# Nanobody substitutions at the surface of a HEPN domain

The target is a HEPN domain-containing protein from the TACK group.

Target sequence: MLDYNEFDRWFKSAKLTLESAKHDVSGGFYNWACFKSQQAAEFAVKAYFYGIGQPKTGHTISSLLNLLNAPQDLIDKAKYLDKLYVPTRYPDVWEEETPAYYYTKKEAEEAIKYAEEIIKYVEELWRMLSQKEKEREER

Starting nanobody, numbered sequentially like the target: QVQLQESGGGLVQAGGSLRLSCAVSGISVDDVVMYWYRQAPGKQRELVAIILQFIAPSYADSAKGRFTISRDNTKNTVYLQMDNLKPEDTAVYYCNALRNGKHYWGQGTQVTVSS

This is the structural model for those sequences.
């Protein structure tokens, strides 16, 4: 049985996070844009797992996509995003964001592009799964 | 209709603290990216902090270690706790919500830090 509410909650958060990343690029905050692109893709992939009632605790997008048998080119893009992860579990007094000047606009735009591709992939997987479930219930 | 209303500004001595509130109506704080900005006289508006669901907040360098952004979903309100205030923090503080490419602004609250 699919949990449409959990999928929608996490998937909405993924899309909102990516929207914030695009805004960061406009403001020149490329480090935030890179970080949020990684987070957006992670939320999207986790939304699928929440939607099928199999929540995952890992933070590595490529590992999660591998569990879904995603195409290798998409997994490679996820590996790019995995390197942009800034752990949110650092002690608050010790945590430092990588300054924006360490990242370029080009890197941030690439991160956003890869996150968009992963989000679209998850959306399509969910659409197909939801459609199969709906057809099964109509029998 | 989305509306944002800031409060909690005022006059405070250097080294003091203030807590700003941004009451949000017409939309849940879970459904928007929430920002705090500030604008000092004669200066451009600058970003202070960002909060959205599921992600650790982000802070401008001028705010790190002194300011804390937070949410209270039961009150549909976002806060900015400002500690160890400096005269350079004197500005009008604005909250902003982003959703679906649209920005919604509050009217601002004045913070004045005397030496």
């Amino acid at each position: 049985m699919l949990d449409y509410n959990e999928f929608d909650r996490w998937f909405k958060s993924a899309k909102l996070t990516l929207e914030s990343a695009k805004h960061d690029v406009s403001g020149g905050f490329y480090n935030w844009a890179c970080f949020k692109s990684q987070q957006a893709a992670e939320f999207a992939v986790k939304a699928y797992f929440y939607g099928i009632g199999q929540p995952k605790t890992g933070h590595t997008i490529s590992s999660l996509l591998n569990l879904l048998n995603a195409p290798q080119d998409l997994i490679d893009k996820a590996k790019y995003l995995d390197k942009l992860y800034v752990p949110t579990r650092y002690p608050d007094v010790w945590e430092e964001e990588t300054p924006a000047y360490y990242y370029t606009k080009k890197e941030a735009e690439e991160a956003i592009k890869y996150a968009e591709e992963i989000i679209k992939y998850v959306e399509e997987l969910w659409r197909m799964l939801s459609q199969k479930e709906k057809e099964r219930e109509e029998r | 209709q989305v509306q944002l209303q800031e409060s909690g500004g005022g006059l405070v001595q250097a080294g003091g603290s203030l807590r700003l509130s941004c009451a949000v109506s017409g939309i849940s704080v879970d459904d928007v990216v929430m920002y705090w900005y500030r604008q000092a006289p004669g200066k451009q508006r600058e970003l202070v902090a960002i909060i959205l669901q599921f992600i650790a907040p982000s802070y401008a360098d001028s705010a790190k270690g002194r300011f804390t952004i937070s949410r209270d979903n039961t009150k549909n309100t976002v806060y900015l706790q400002m500690d160890n205030l400096k005269p350079e923090d004197t500005a009008v503080y604005y909250c902003n919500a982003l959703r679906n490419g649209k920005h919604y602004w509050g009217q601002g609250t004045q913070v004045t830090v005397s030496s």

All structures and outcomes described here are computed predictions, and none is an experimental measurement.

## CDR2 and CDR3 against the target's helices

The first variant has leucine in place of the binder's Phe54 (CDR2) and aspartate in place of Asn100 (CDR3), and the result is a predicted gain in binding over the starting design. The smaller leucine still meets target Trp10, Ser13 and Phe43 but no longer reaches Arg9. Asp100 keeps the backbone hydrogen bond to target Glu19, despite bringing like charges together. Elsewhere, binder Gln53 gains a hydrogen bond to target Ser13, while binder His103 loses contact with target His23. The new bond may explain the gain, but neither substitution can be credited alone. Both are carried forward.

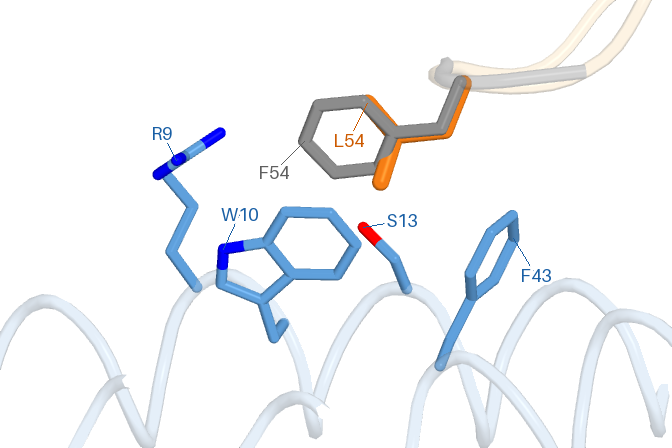
Leucine (orange) in place of Phe54 (gray), with target Arg9, Trp10, Ser13 and Phe43 (blue). These views use one predicted model apiece and draw its polar contacts as dashes; the text goes by what most predictions agree on, which may be fewer bonds.

With leucine in place of Ile50 in CDR2, the binder is predicted to fall far short of the best design so far. Both side chains rest against target Trp32, so the contacts do not explain the loss. Isoleucine branches closer to the backbone, and that shape may matter here.

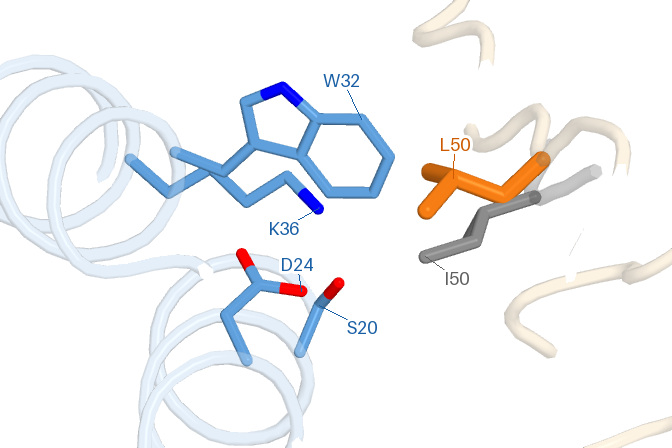
Leucine in place of Ile50, with target Ser20, Asp24, Trp32 and Lys36.

One would expect a variant with histidine in place of Gln53, asparagine in place of Arg99 and tyrosine in place of Gly101 to bind far more weakly than the best design so far. It has no reliably modelled placement, so only the old contacts can inform an explanation. Gln53 hydrogen-bonds to target Ser13, Arg99 grazes target Leu16 and Glu19, and the Gly101 backbone bonds to Glu19. Either hydrogen bond could be disturbed.

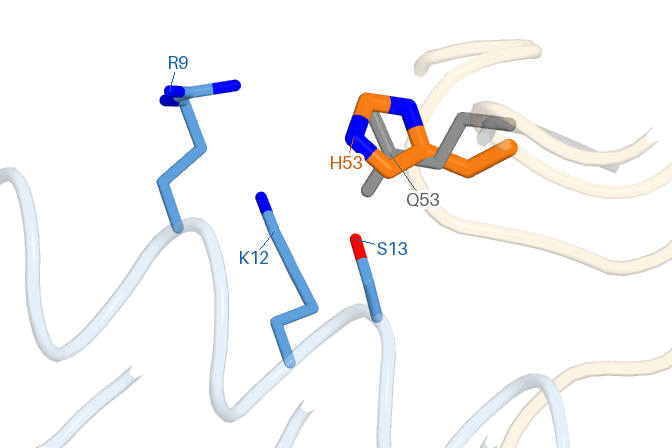
Histidine in place of Gln53, laid onto the earlier pose, with target Arg9, Lys12 and Ser13.

Tyrosine in place of both Leu52 and Asp100 gives a large predicted loss relative to the best design so far, and the complex becomes uncertain. Leu52 lies against target Leu16 and Thr17, where an aromatic ring may be too bulky. Removing the negative charge beside target Glu19 is not enough to rescue this pair.

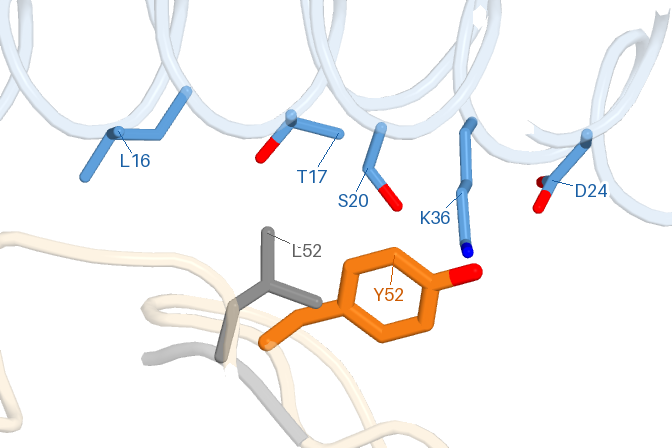
Tyrosine in place of Leu52, laid onto the earlier pose, with target Leu16, Thr17 and Ser20.

With isoleucine in place of Leu52, glycine in place of Gln53 and phenylalanine in place of Leu54, the modelled binder badly underperforms the best design so far and finds no dependable position. Phe54 is accommodated in the starting design, so suspicion falls more on the altered branching beside target Leu16 and Thr17, or on removing the side chain that bonds to target Ser13.

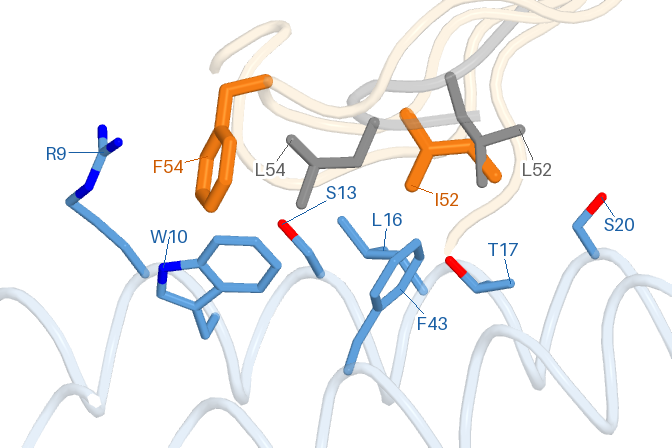
Isoleucine in place of Leu52 and phenylalanine in place of Leu54, with target Trp10, Ser13, Leu16, Thr17 and Phe43.

Aspartate in place of Leu54, phenylalanine in place of Leu98 and asparagine in place of Gly101 are expected to bind the target much more weakly than the best design so far. The new contacts are unresolved. A carboxylate plausibly suits target Trp10 and Phe43 poorly, although the larger CDR3 side chains could also upset the approach of Leu98 and Gly101 to target Glu19.

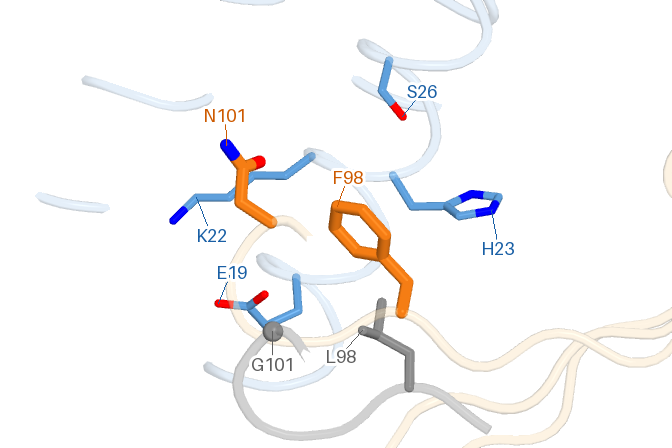
Phenylalanine in place of Leu98 and asparagine in place of Gly101, with target Glu19, Lys22 and His23.

For leucine in place of Ile55, tryptophan in place of Ser58 and arginine in place of Leu98, the predicted result is a steep drop from the best design so far. Ile55 sits against target Lys36, Gln39 and Phe43, Ser58 against target Trp32, and Leu98 against target Glu19. Arginine could in principle pair with that glutamate, but no credible complex emerges, perhaps because shape or bulk changes at all three sites.

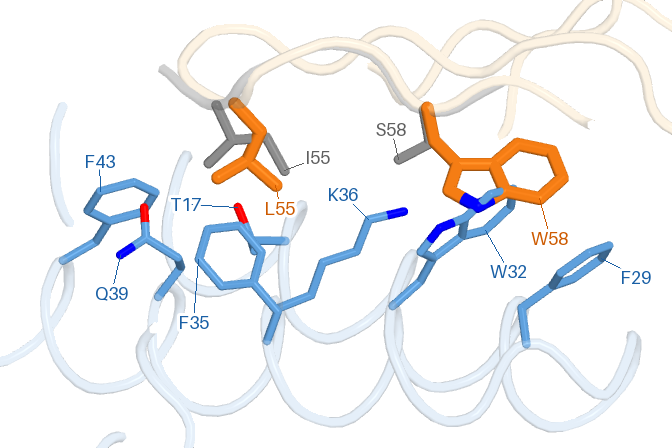
Leucine in place of Ile55 and tryptophan in place of Ser58, laid onto the earlier pose, with target Trp32, Lys36, Gln39 and Phe43.

## Along the CDR2 loop

With glycine in place of Gln53 as its only substitution, the binder is predicted to bind far less well than the best design so far, and its placement is unreliable. Glycine cannot offer a side-chain hydrogen bond to target Ser13, and it may also loosen the loop. This substitution could by itself account for the loss in the earlier variant containing it.

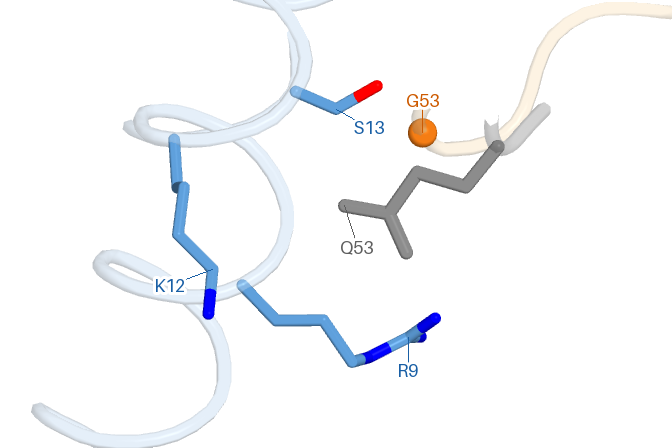
Glycine in place of Gln53, with target Arg9, Lys12 and Ser13.

One would expect aspartate in place of Tyr59 to weaken binding greatly compared with the best design so far. No trustworthy arrangement is found, although Tyr59 only brushes target Trp32. So light a contact explains little, and the ring may instead support the nanobody's own structure.

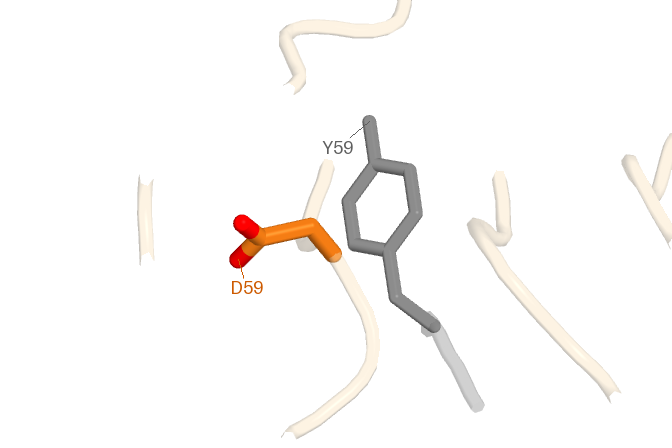
Aspartate in place of Tyr59, with no target residue close enough to be drawn.

Combining glutamine in place of Leu52, tryptophan in place of Ile55 and leucine in place of Tyr59 yields a large predicted loss against the best design so far, with the binding geometry undetermined. Glutamine brings polarity toward target Leu16, tryptophan may crowd target Lys36 and Gln39, and the ring at binder position 59 is again gone. Their effects cannot be separated.

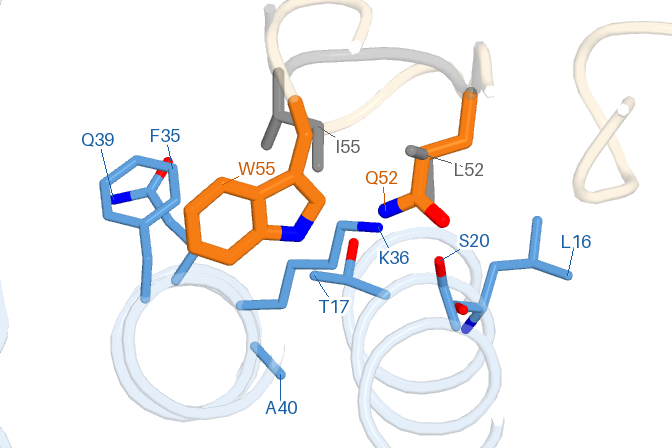
Tryptophan in place of Ile55 and glutamine in place of Leu52, laid onto the earlier pose, with target Leu16, Thr17, Lys36 and Gln39.

With methionine in place of Ile50, arginine in place of Ile55 and tyrosine in place of Leu98, the binder appears in the prediction to trail the best design so far by a wide margin. It does not settle convincingly on the target. Arginine might be repelled by target Lys36, while methionine and tyrosine would reshape the contacts with target Trp32 and Glu19, respectively.

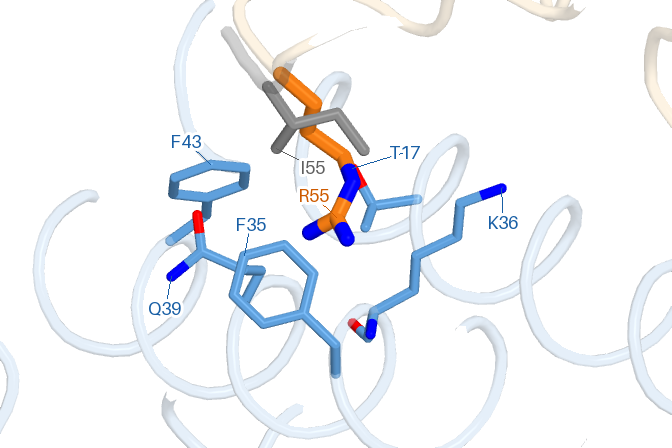
Arginine in place of Ile55, laid onto the earlier pose, with target Lys36, Gln39 and Phe43.

A variant with asparagine in place of Gln53 and histidine in place of Arg99 is expected to bind far more weakly than the best design so far, and its orientation is uncertain. Asparagine keeps the amide but is one carbon shorter, so it may not reach target Ser13. Arg99 contacts the target only lightly, but its replacement may contribute too.

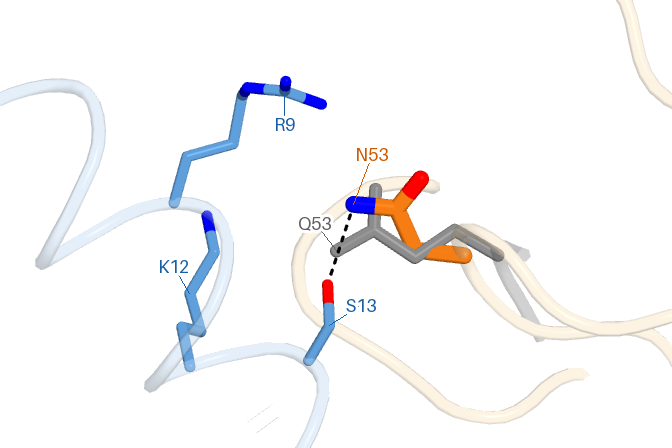
Asparagine in place of Gln53, with target Arg9, Lys12 and Ser13.

For proline in place of Ala56, the result is a predicted gain in binding over the best design so far. Neither residue makes a persistent contact with the target, so the benefit is probably indirect. Proline restricts the backbone and may hold neighbouring binder residues Leu54 and Ile55 in a suitable conformation. Pro56 is carried forward.

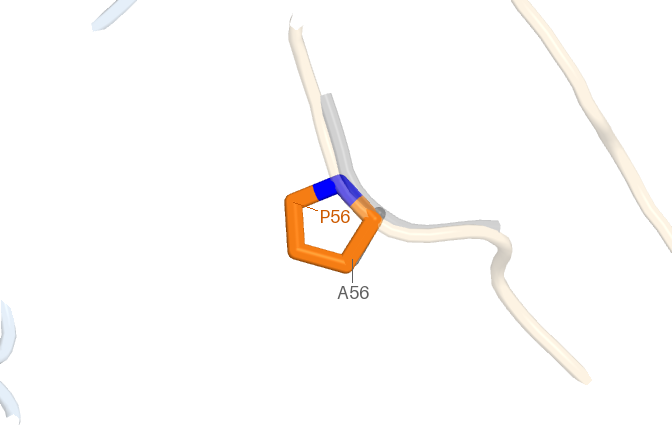
Proline in place of Ala56, with no target residue close enough to be drawn.

## The loops around target Glu19, Trp32 and Lys36

With tyrosine in place of Arg99 and glycine in place of Asp100, the modelled binder greatly underperforms the best design so far and lacks a well-defined position. Arg99 only skims target Glu19, but its charge may offset that of Asp100. Glycine could also make the backbone that bonds to Glu19 too flexible.

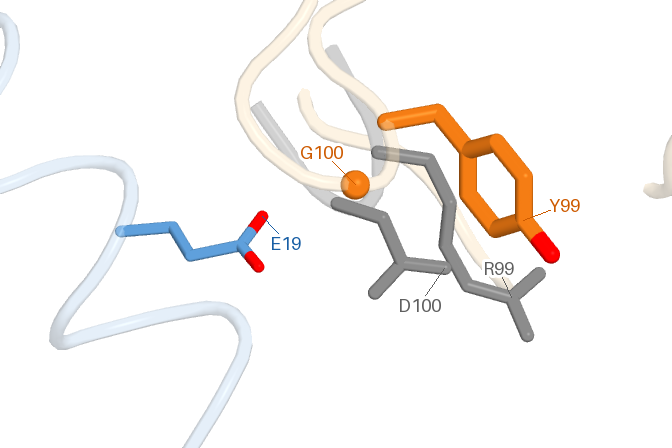
Glycine in place of Asp100 and tyrosine in place of Arg99, with target Glu19.

One would expect methionine in place of Asp30 (CDR1), glutamine in place of Ser58 and valine in place of Lys102 (CDR3) to give tighter binding than the best design so far. Gln58 keeps the contact with target Trp32 and extends to target Lys36, forming a hydrogen bond. Met30, like the aspartate, only grazes target Leu16, and position 102 has no lasting contact before or after. Binder Leu52 loses its contact with target Leu16. Gln58 is the likeliest source of the gain, although it is not tested alone. All three substitutions are carried forward.

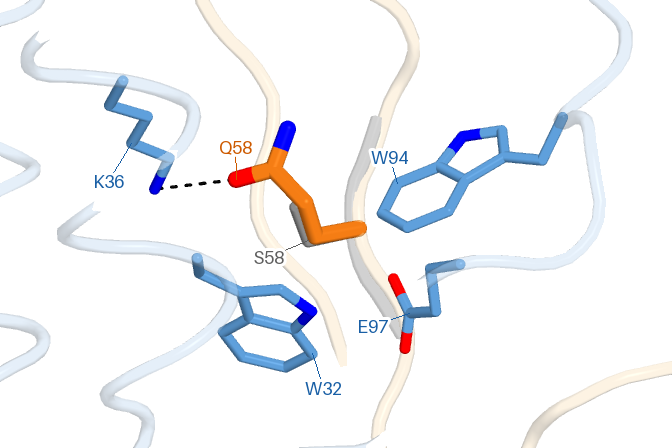
Glutamine in place of Ser58, with target Trp32, Lys36, Trp94 and Glu97.

Valine in place of Pro57, lysine in place of Gln58 and asparagine in place of Tyr59 produce a large predicted loss relative to the best design so far, leaving the interface unresolved. Lysine cannot accept a hydrogen bond from target Lys36 and may repel it. Pro57 makes no sustained target contact and Tyr59 only a faint one, so their replacements might act through loop shape.

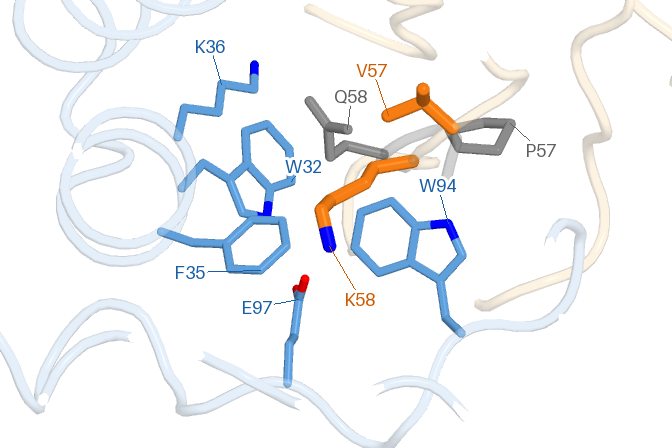
Lysine in place of Gln58 and valine in place of Pro57, laid onto the earlier pose, with target Trp32, Lys36 and Glu97.

With methionine in place of Leu52, threonine in place of Leu54 and leucine in place of Tyr59, the binder is predicted to fall well below the best design so far, with no reliable placement. Leu52 meets target Thr17, and Leu54 meets target Ser13 and Phe43, which the smaller, polar threonine may cover poorly. Losing Tyr59 could also be responsible.

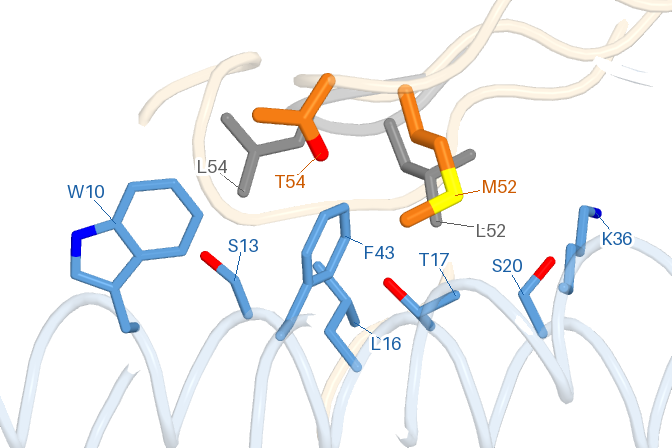
Threonine in place of Leu54 and methionine in place of Leu52, with target Ser13, Thr17 and Phe43.

## The interface as a whole

The best design overall differs from the start by Met30, Leu54, Pro56, Gln58, Asp100 and Val102. It is predicted to bind far better, with a confidently modelled interface.

Final sequence: QVQLQESGGGLVQAGGSLRLSCAVSGISVMDVVMYWYRQAPGKQRELVAIILQLIPPQYADSAKGRFTISRDNTKNTVYLQMDNLKPEDTAVYYCNALRDGVHYWGQGTQVTVSS

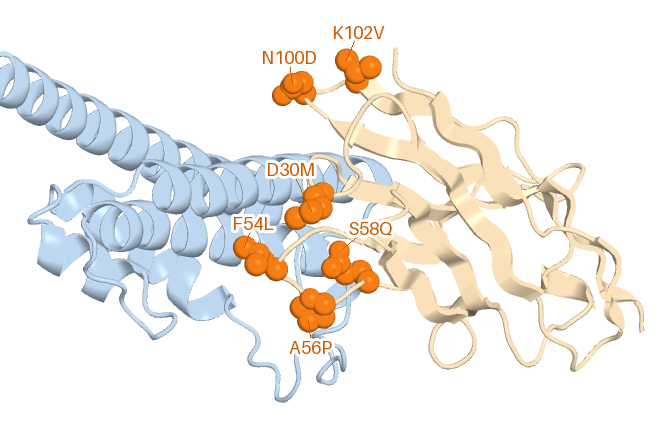
The final complex, with the target in pale blue, the binder in pale orange and the changed side chains as orange spheres.

The predictions favor compact hydrophobic side chains on a largely helical target surface. Binder Leu47 and Ile50 meet target Trp32, with Leu47 also reaching Phe29. Binder Val33 covers target Leu16 and Ser20, Leu52 meets Thr17, and Leu54 and Ile55 converge on Phe43. Target His23 is surrounded by binder Tyr35, Leu98 and His103 and hydrogen-bonds to Tyr37.

Among polar contacts, they favor glutamine at binder position 53, near target Ser13, and at 58, bonded to target Lys36. The backbone of binder residues 100 and 101 engages target Glu19, tolerating the charge of Asp100. Salt bridges join binder Asp31 to target Lys12 and binder Lys64 to target Glu97. Pro56 and Tyr59 are favored despite little or no target contact, probably for structural reasons.

The clearest substitutions to avoid, each unfavorable alone, are leucine at 50, glycine at 53 and aspartate at 59. Less certainly, because the evidence comes from combined substitutions, the predictions disfavor replacing Leu52, Ile55, Leu98, Arg99 or Gly101, making position 54 polar, and placing positive charge beside target Lys36.